Mutations in a minibinder against a MarR-type helix-turn-helix protein

The binder covers a mostly helical, largely hydrophobic surface, edged with polar residues, on an HTH marR-type domain-containing protein from Candidatus Pelagibacteraceae.

Target sequence: MSILLKSHASQKLKSKSNISEEFLPDKKKIDIKTFSSKVLTDLYKFSLSKNKLIRFFFSSRLHLILILEIVNAKNNENSFEYLCEKIDKQLGKRTTIQKILNDAIKIGLISKVPSKKDKRIKYFSATNEFTDAIETWILQKN

Starting binder, 80 residues: DFVDILELMSEVAHANNPEGAVSVLREAMTKGKINKEDLKKILKVLLIIYFFGDESDDEREKVEKMIIDLLEEYEELEEQ

Predicted structure:
Amino acid sequence: MSILLKSHASQKLKSKSNISEEFLPDKKKIDIKTFSSKVLTDLYKFSLSKNKLIRFFFSSRLHLILILEIVNAKNNENSFEYLCEKIDKQLGKRTTIQKILNDAIKIGLISKVPSKKDKRIKYFSATNEFTDAIETWILQKN
Amino acid sequence: DFVDILELMSEVAHANNPEGAVSVLREAMTKGKINKEDLKKILKVLLIIYFFGDESDDEREKVEKMIIDLLEEYEELEEQ
Repeated sequence: MSILLKSHASQKLKSKSNISEEFLPDKKKIDIKTFSSKVLTDLYKFSLSKNKLIRFFFSSRLHLILILEIVNAKNNENSFEYLCEKIDKQLGKRTTIQKILNDAIKIGLISKVPSKKDKRIKYFSATNEFTDAIETWILQKN
Repeated sequence: DFVDILELMSEVAHANNPEGAVSVLREAMTKGKINKEDLKKILKVLLIIYFFGDESDDEREKVEKMIIDLLEEYEELEEQ
């Protein structure tokens, strides 16, 4: 439970719109500010999700990148060394990457699996529990 | 045919700056590879990256404006 929300919350936004007054610009305008505020509000509510795997996934940019690389791997070639080479060094040091991956294993988000051709090589793979969770998040509407 | 939303999320998350992330999304939009609901989900990822960072209020406002501009572009494409 380490989703940290920096508060820059909540702005002001109240100015709802409707129209009824002017024909010259004449078209009903899209209320983009209301949409942007809904996106921000949804993000704030989302970071309080009760699903611990989803909260862990969204804990930081480094968490997001590491886990997306694992989920998107077609051939399960995302070993620890591959992930360390793929990640910008300024985003995370090798020891930080190792800790995130170990924590993800501990909570059941990913697991290590041996390569089919060389059991000495281990890849990371998303668990069914996380795959189901992220699919639910993708299909969720607001 | 749409590219998997998770792959597009990864490209956005790997971008070095918000301008690069928006460029990725604009290309997917103009090629018809993303619908509006999926675009909104990826825009949440972009906001997460900059909402949880140590960025200034000015940087957050810049990202918000880029998101608004991108959504306006999407609406115009749909009207064509």

Initially, binder helix 1 lies against target Ile65, Leu68 and Ile138, helix 3 meets target Leu43, Phe58 and Trp137, and helix 4 runs past target Ile32 and Phe35. All structures and changes in binding come from prediction, not measurement. Each mutant is built on and compared with the working design, the best binder so far, and every mutated residue is the binder's.

1. Glu7 to Pro, Ala15 to Gln, Phe51 to Tyr and Phe52 to Tyr together give a large predicted loss. Beforehand, the Ala15 backbone hydrogen-bonds to target Arg61, and both phenylalanines touch target Leu5. The mutant cannot be placed reliably, so its contacts are unknown. Proline may disrupt helix 1, but its effect is not isolated.

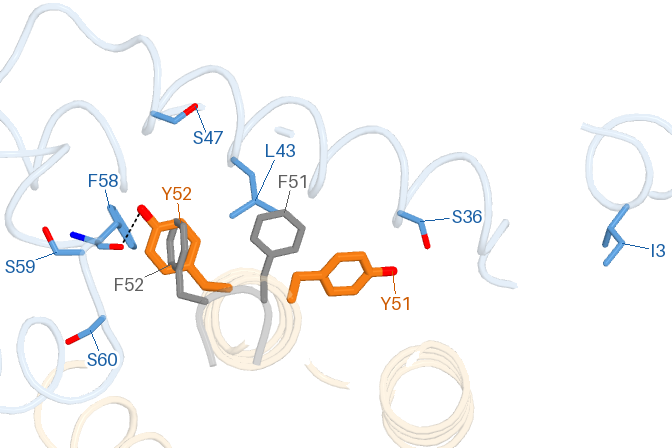
Phe51 to Tyr and Phe52 to Tyr near target Leu43 and Phe58, with old side chains gray, new ones orange and target residues blue. Here and below, any dashes link polar atoms that lie close in one sampled model; the discussion ignores those that don't recur across predictions.

2. With Val45 to Leu, Asp57 to Glu and Glu72 to Asp, the modelled interaction gets weaker. In helix 3, leucine rests on target Leu64, which valine only grazes, while neither helix 4 position makes lasting contact. The binder shifts and its Met9 loses target Phe57, perhaps because of the extra bulk at position 45.

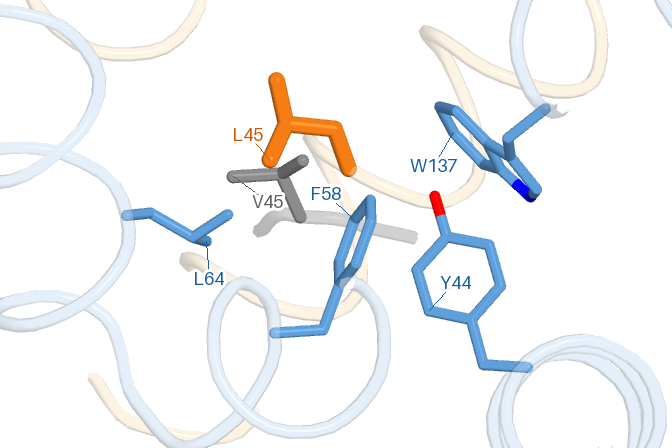
Val45 to Leu, with target Phe58, Leu64 and Trp137.

3. Phe51 to Tyr alone is predicted to be harmless, though it is not kept. This helix 3 residue loses contact with target Leu5 and Leu43, suggesting that those contacts contribute little.

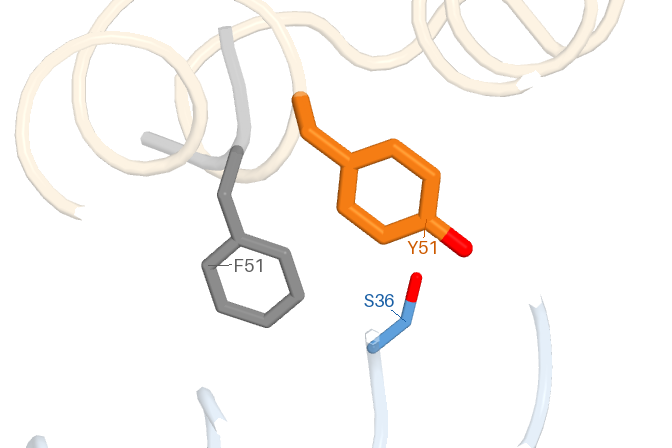
Phe51 to Tyr near target Ser36, with the old binder overlaid on the new pose.

4. Asp54 to Leu leaves predicted binding about the same and is set aside. Neither side chain engages the target from this loop, so the added hydrophobic surface apparently finds no partner.

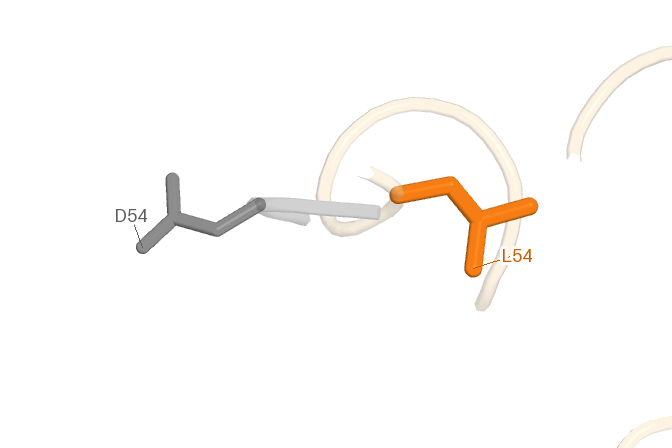
Asp54 to Leu, with the old binder overlaid on the new pose and no target residue in range.

5. Lys36 to Glu gives a predicted gain and enters the working design. Neither residue holds a target contact from this helix 3 position, and binder His14 loses target Lys86, so the contacts do not explain the gain. A negative charge may better suit the lysine-rich target.

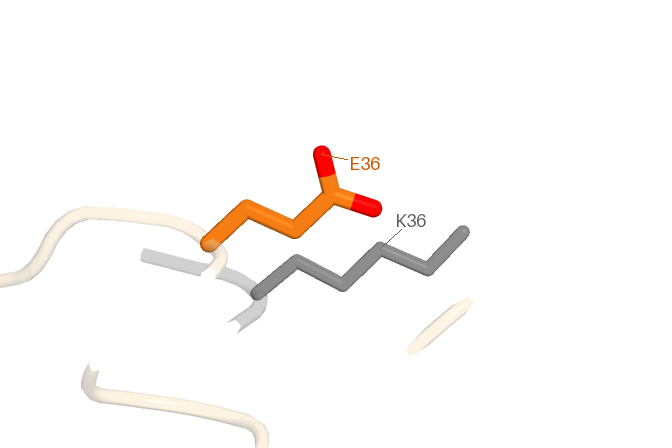
Lys36 to Glu, with no target residue near enough to show.

6. Phe2 to Trp is predicted to be harmful. At the start of helix 1, tryptophan keeps phenylalanine's contacts with target Glu135 and Ile138 and adds target Thr131, but the binder moves. The larger ring may force a poorer overall fit despite new contacts elsewhere.

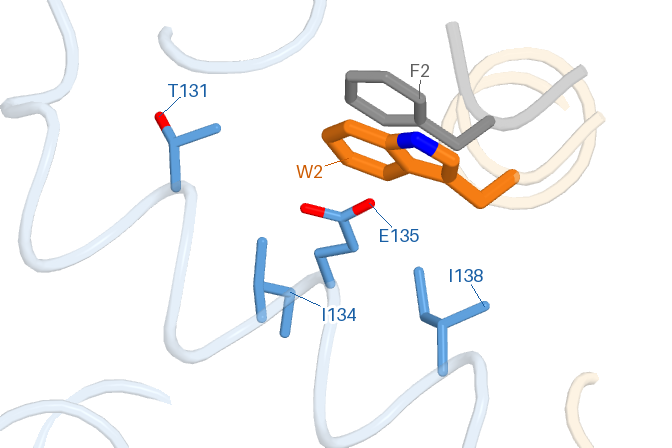
Phe2 to Trp, with target Thr131, Glu135 and Ile138.

7. The mutant with Leu8 to Thr, Lys40 to Tyr, Phe51 to Leu and Glu64 to Ile is less likely to bind, by the model. As the binder shifts, position 51 trades target Leu40 for target Leu43, Ile64 reaches target Phe35, and position 40 stays marginal. Position 8 makes no stable target contact, but threonine could destabilize helix 1.

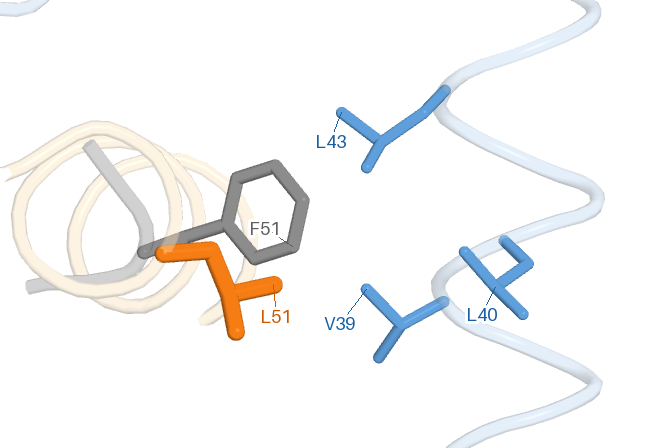
Phe51 to Leu, with target Val39, Leu40 and Leu43.

8. With Ser10 to Leu, His14 to Lys, Glu37 to Asn and Glu75 to Asn, the modelled interaction gets stronger, and all four are carried forward. In helix 1, Ser10 touches only target Leu68, whereas leucine spans target Ile65, Leu68 and Glu69. Lys14 replaces a hydrogen bond to target Glu69 with a salt bridge. In the shifted complex, position 37 moves its hydrogen bonding from target Asn142 to the target Ile138 backbone, and Asn75 picks up target Phe35. Better hydrophobic burial beside a charge pair is a plausible cause, though no mutation is tested alone.

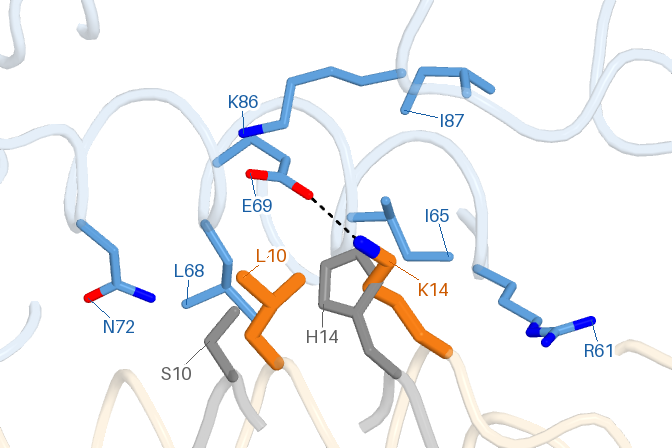
Ser10 to Leu and His14 to Lys, with target Ile65, Leu68 and Glu69.

9. Asn16 to Gln is predicted to be neutral and is not adopted. Neither amide forms a persistent target contact from this loop.

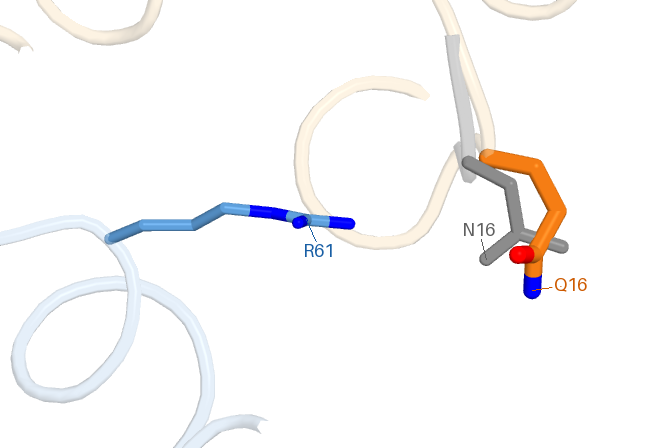
Asn16 to Gln, with target Arg61.

10. Leu6 to Tyr, Leu10 to Met, Asn37 to Gln and Leu71 to Gln bring a large predicted loss. Position 6 leaves target Leu68 and Ile138 for target Val71, Ile134 and Leu139, and binder Phe2 and Ile5 also lose target Ile138. Met10 gives up target Ile65, Gln37 loses the hydrogen bond to the target backbone, and Gln71 moves from target Val39 to target Ile30. The bulky tyrosine may be displacing helix 1.

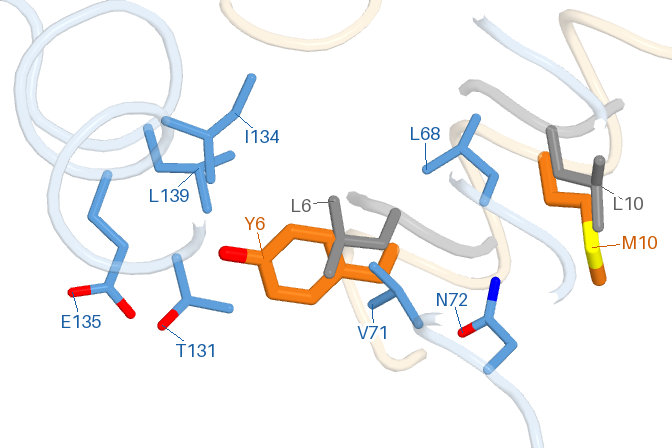
Leu6 to Tyr and Leu10 to Met, with target Leu68, Val71 and Ile134.

11. Val3 to Tyr, Glu7 to Met and Lys41 to Phe weaken the modelled interaction. Position 3 stays peripheral, while Met7 forfeits a salt bridge with target Lys74. Phe41 still lies against target Trp137 and Ile138 but cannot reproduce lysine's hydrogen bonds to the backbone of target Trp137 and Gln140. These lost polar contacts may account for the result.

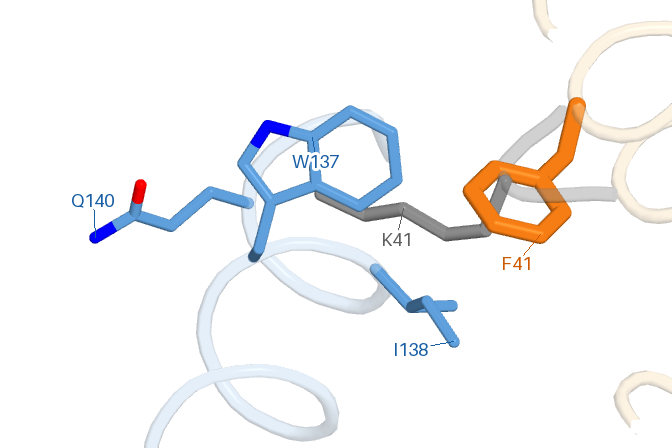
Lys41 to Phe, with target Trp137, Ile138 and Gln140.

12. Leu10 to Ala, Ala13 to Ile and Asn75 to Thr make the design far less likely to bind, by the model. Ala10 retains target Leu68 but no longer reaches target Ile65 or Glu69, and Thr75 loses target Phe35. Ile13 adds packing against target Arg61 and Leu64, which may crowd the site or simply fail to compensate.

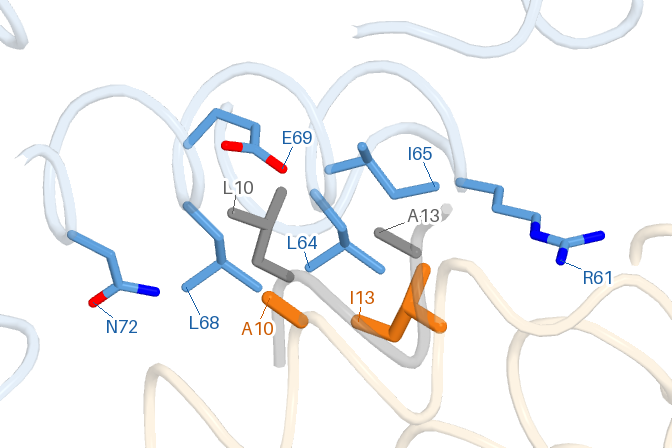
Leu10 to Ala and Ala13 to Ile, with target Arg61, Ile65 and Leu68.

13. Ile5 to Arg, Glu64 to Met, Ile68 to Gln and Leu71 to Thr produce a predicted loss. Arg5 only brushes target Ile138, against which isoleucine packs, and Met64 loses the hydrogen bond to target Tyr44. Positions 68 and 71 leave target Leu40 and Val39 for target Ile30, Ile32 and Phe35, suggesting a less favorable seat for helix 4.

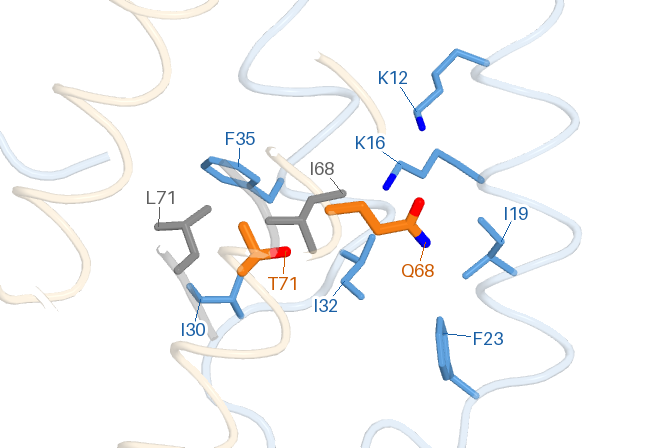
Ile68 to Gln and Leu71 to Thr, with target Ile30, Ile32 and Phe35.

14. Combining Leu6 to Ile, Ile68 to Thr and Glu72 to Arg is predicted to be harmful. Ile6 keeps target Leu68 but loses target Ile138 and the backbone hydrogen bond to target Asn72. Thr68 moves from target Leu40 to target Ile32, and Arg72 remains at the fringe. The binder shifts, possibly because branching near the backbone fits position 6 poorly.

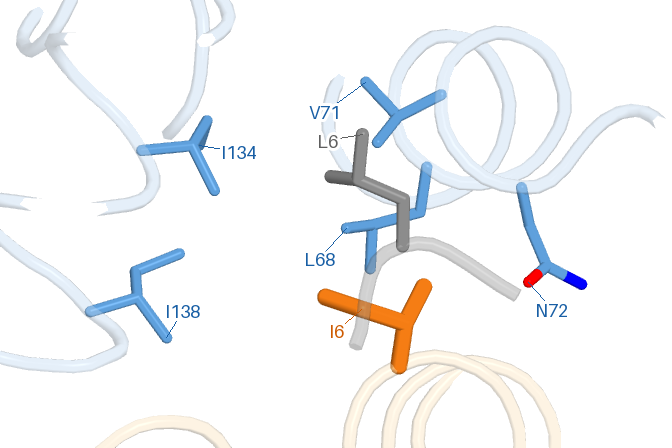
Leu6 to Ile, with target Leu68, Asn72 and Ile138.

15. With Leu6 to Met, Met9 to Tyr, Lys40 to Trp and Lys44 to Trp, the modelled interaction gets much weaker. Met6 loses target Leu68, and Tyr9 exchanges target Phe57 for target Trp137 and Ile138. Trp40 leaves target Val39 for target Phe35 and Lys38, while Trp44 extends beyond target Leu43 to target Asp42 and Trp137. So much aromatic bulk may push the binder out of place.

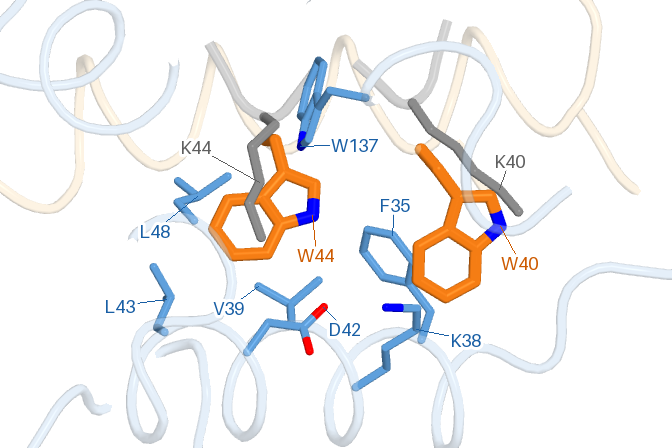
Lys40 to Trp and Lys44 to Trp, with target Phe35, Leu43 and Trp137.

16. Phe2 to Val, Phe52 to Glu and Ile68 to Glu are together predicted to be helpful and join the working design. Val2 keeps target Glu135 and Ile138 and swaps target Ile134 for target Leu139. Glu52 sits loosely near target Arg61, where its charge may be favorable, and Glu68 preserves contact with target Leu40. Binder Lys44 also gains a hydrogen bond to the target Phe46 backbone. The individual contributions remain unresolved.

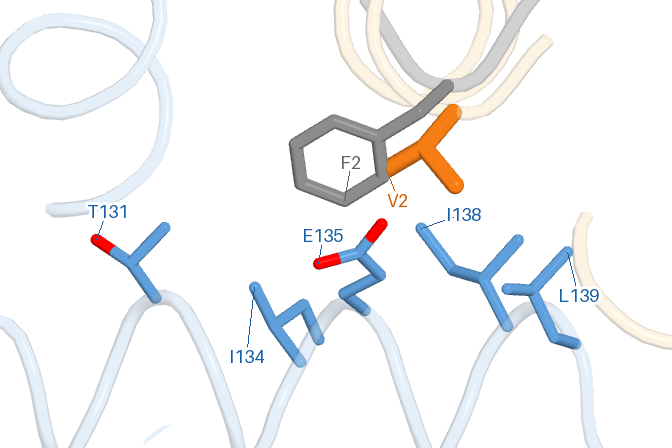
Phe2 to Val, with target Glu135, Ile138 and Leu139.

17. Leu71 to Val makes little predicted difference and is not retained. This helix 4 residue moves from target Phe35, Ser36 and Val39 to target Ile30 and Ile32. As the binder shifts, a salt bridge between its Glu7 and target Lys74 may offset the lost contacts.

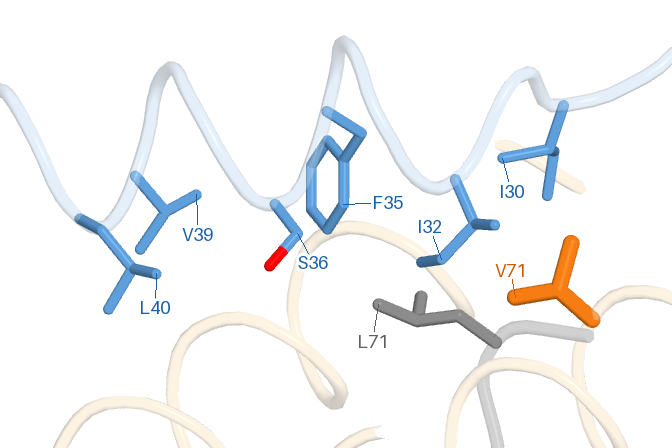
Leu71 to Val, with target Ile30, Ile32, Phe35 and Val39.

Mutant 16, which also carries the mutations of mutants 5 and 8, is the best design overall. It shows a large predicted gain over the start, and its interface is modelled with confidence.

Final binder: DVVDILELMLEVAKANNPEGAVSVLREAMTKGKINENDLKKILKVLLIIYFEGDESDDEREKVEKMIEDLLEEYNELEEQ

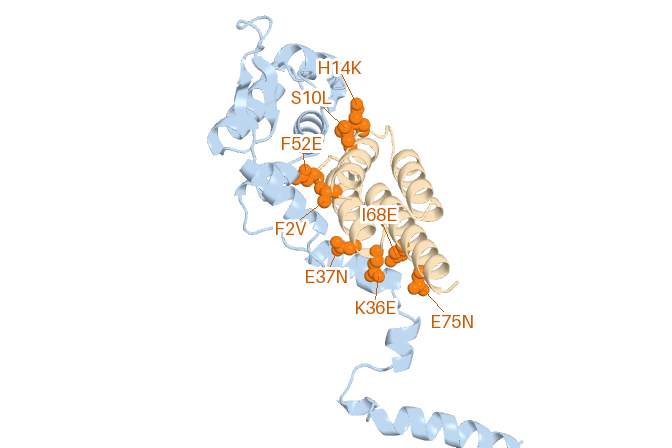
The final complex, with the target pale blue, the binder pale orange and side chains that differ from the start as orange spheres.

The predictions favor moderately sized hydrophobic side chains on binder helix 1, with Val2, Ile5, Leu6, Met9 and Leu10 covering the patch around target Ile65, Leu68 and Ile138. Every mutant that replaces Leu6 or Leu10 shows a predicted loss, although each carries other mutations too. Beside this patch, binder Lys14 supplies a positive charge for target Glu69.

On helix 3, the favored design uses Asn37, Lys41 and Lys44 as hydrogen-bond donors to the target backbone, with aliphatic side chains against target Leu43 and Phe58. Glutamate is preferred over lysine at binder position 36, the only predicted gain traced to a single mutation. On helix 4, Glu64 and Glu72 hydrogen-bond to target Tyr44 and Ser36, respectively. Binder positions 16, 51, 54 and 71 tolerate the single mutations tried. The predictions argue against tryptophan at binder position 2 and, less directly, against proline within helix 1, shrinking Leu10, and aromatic side chains at binder positions 6, 9, 40, 41 and 44.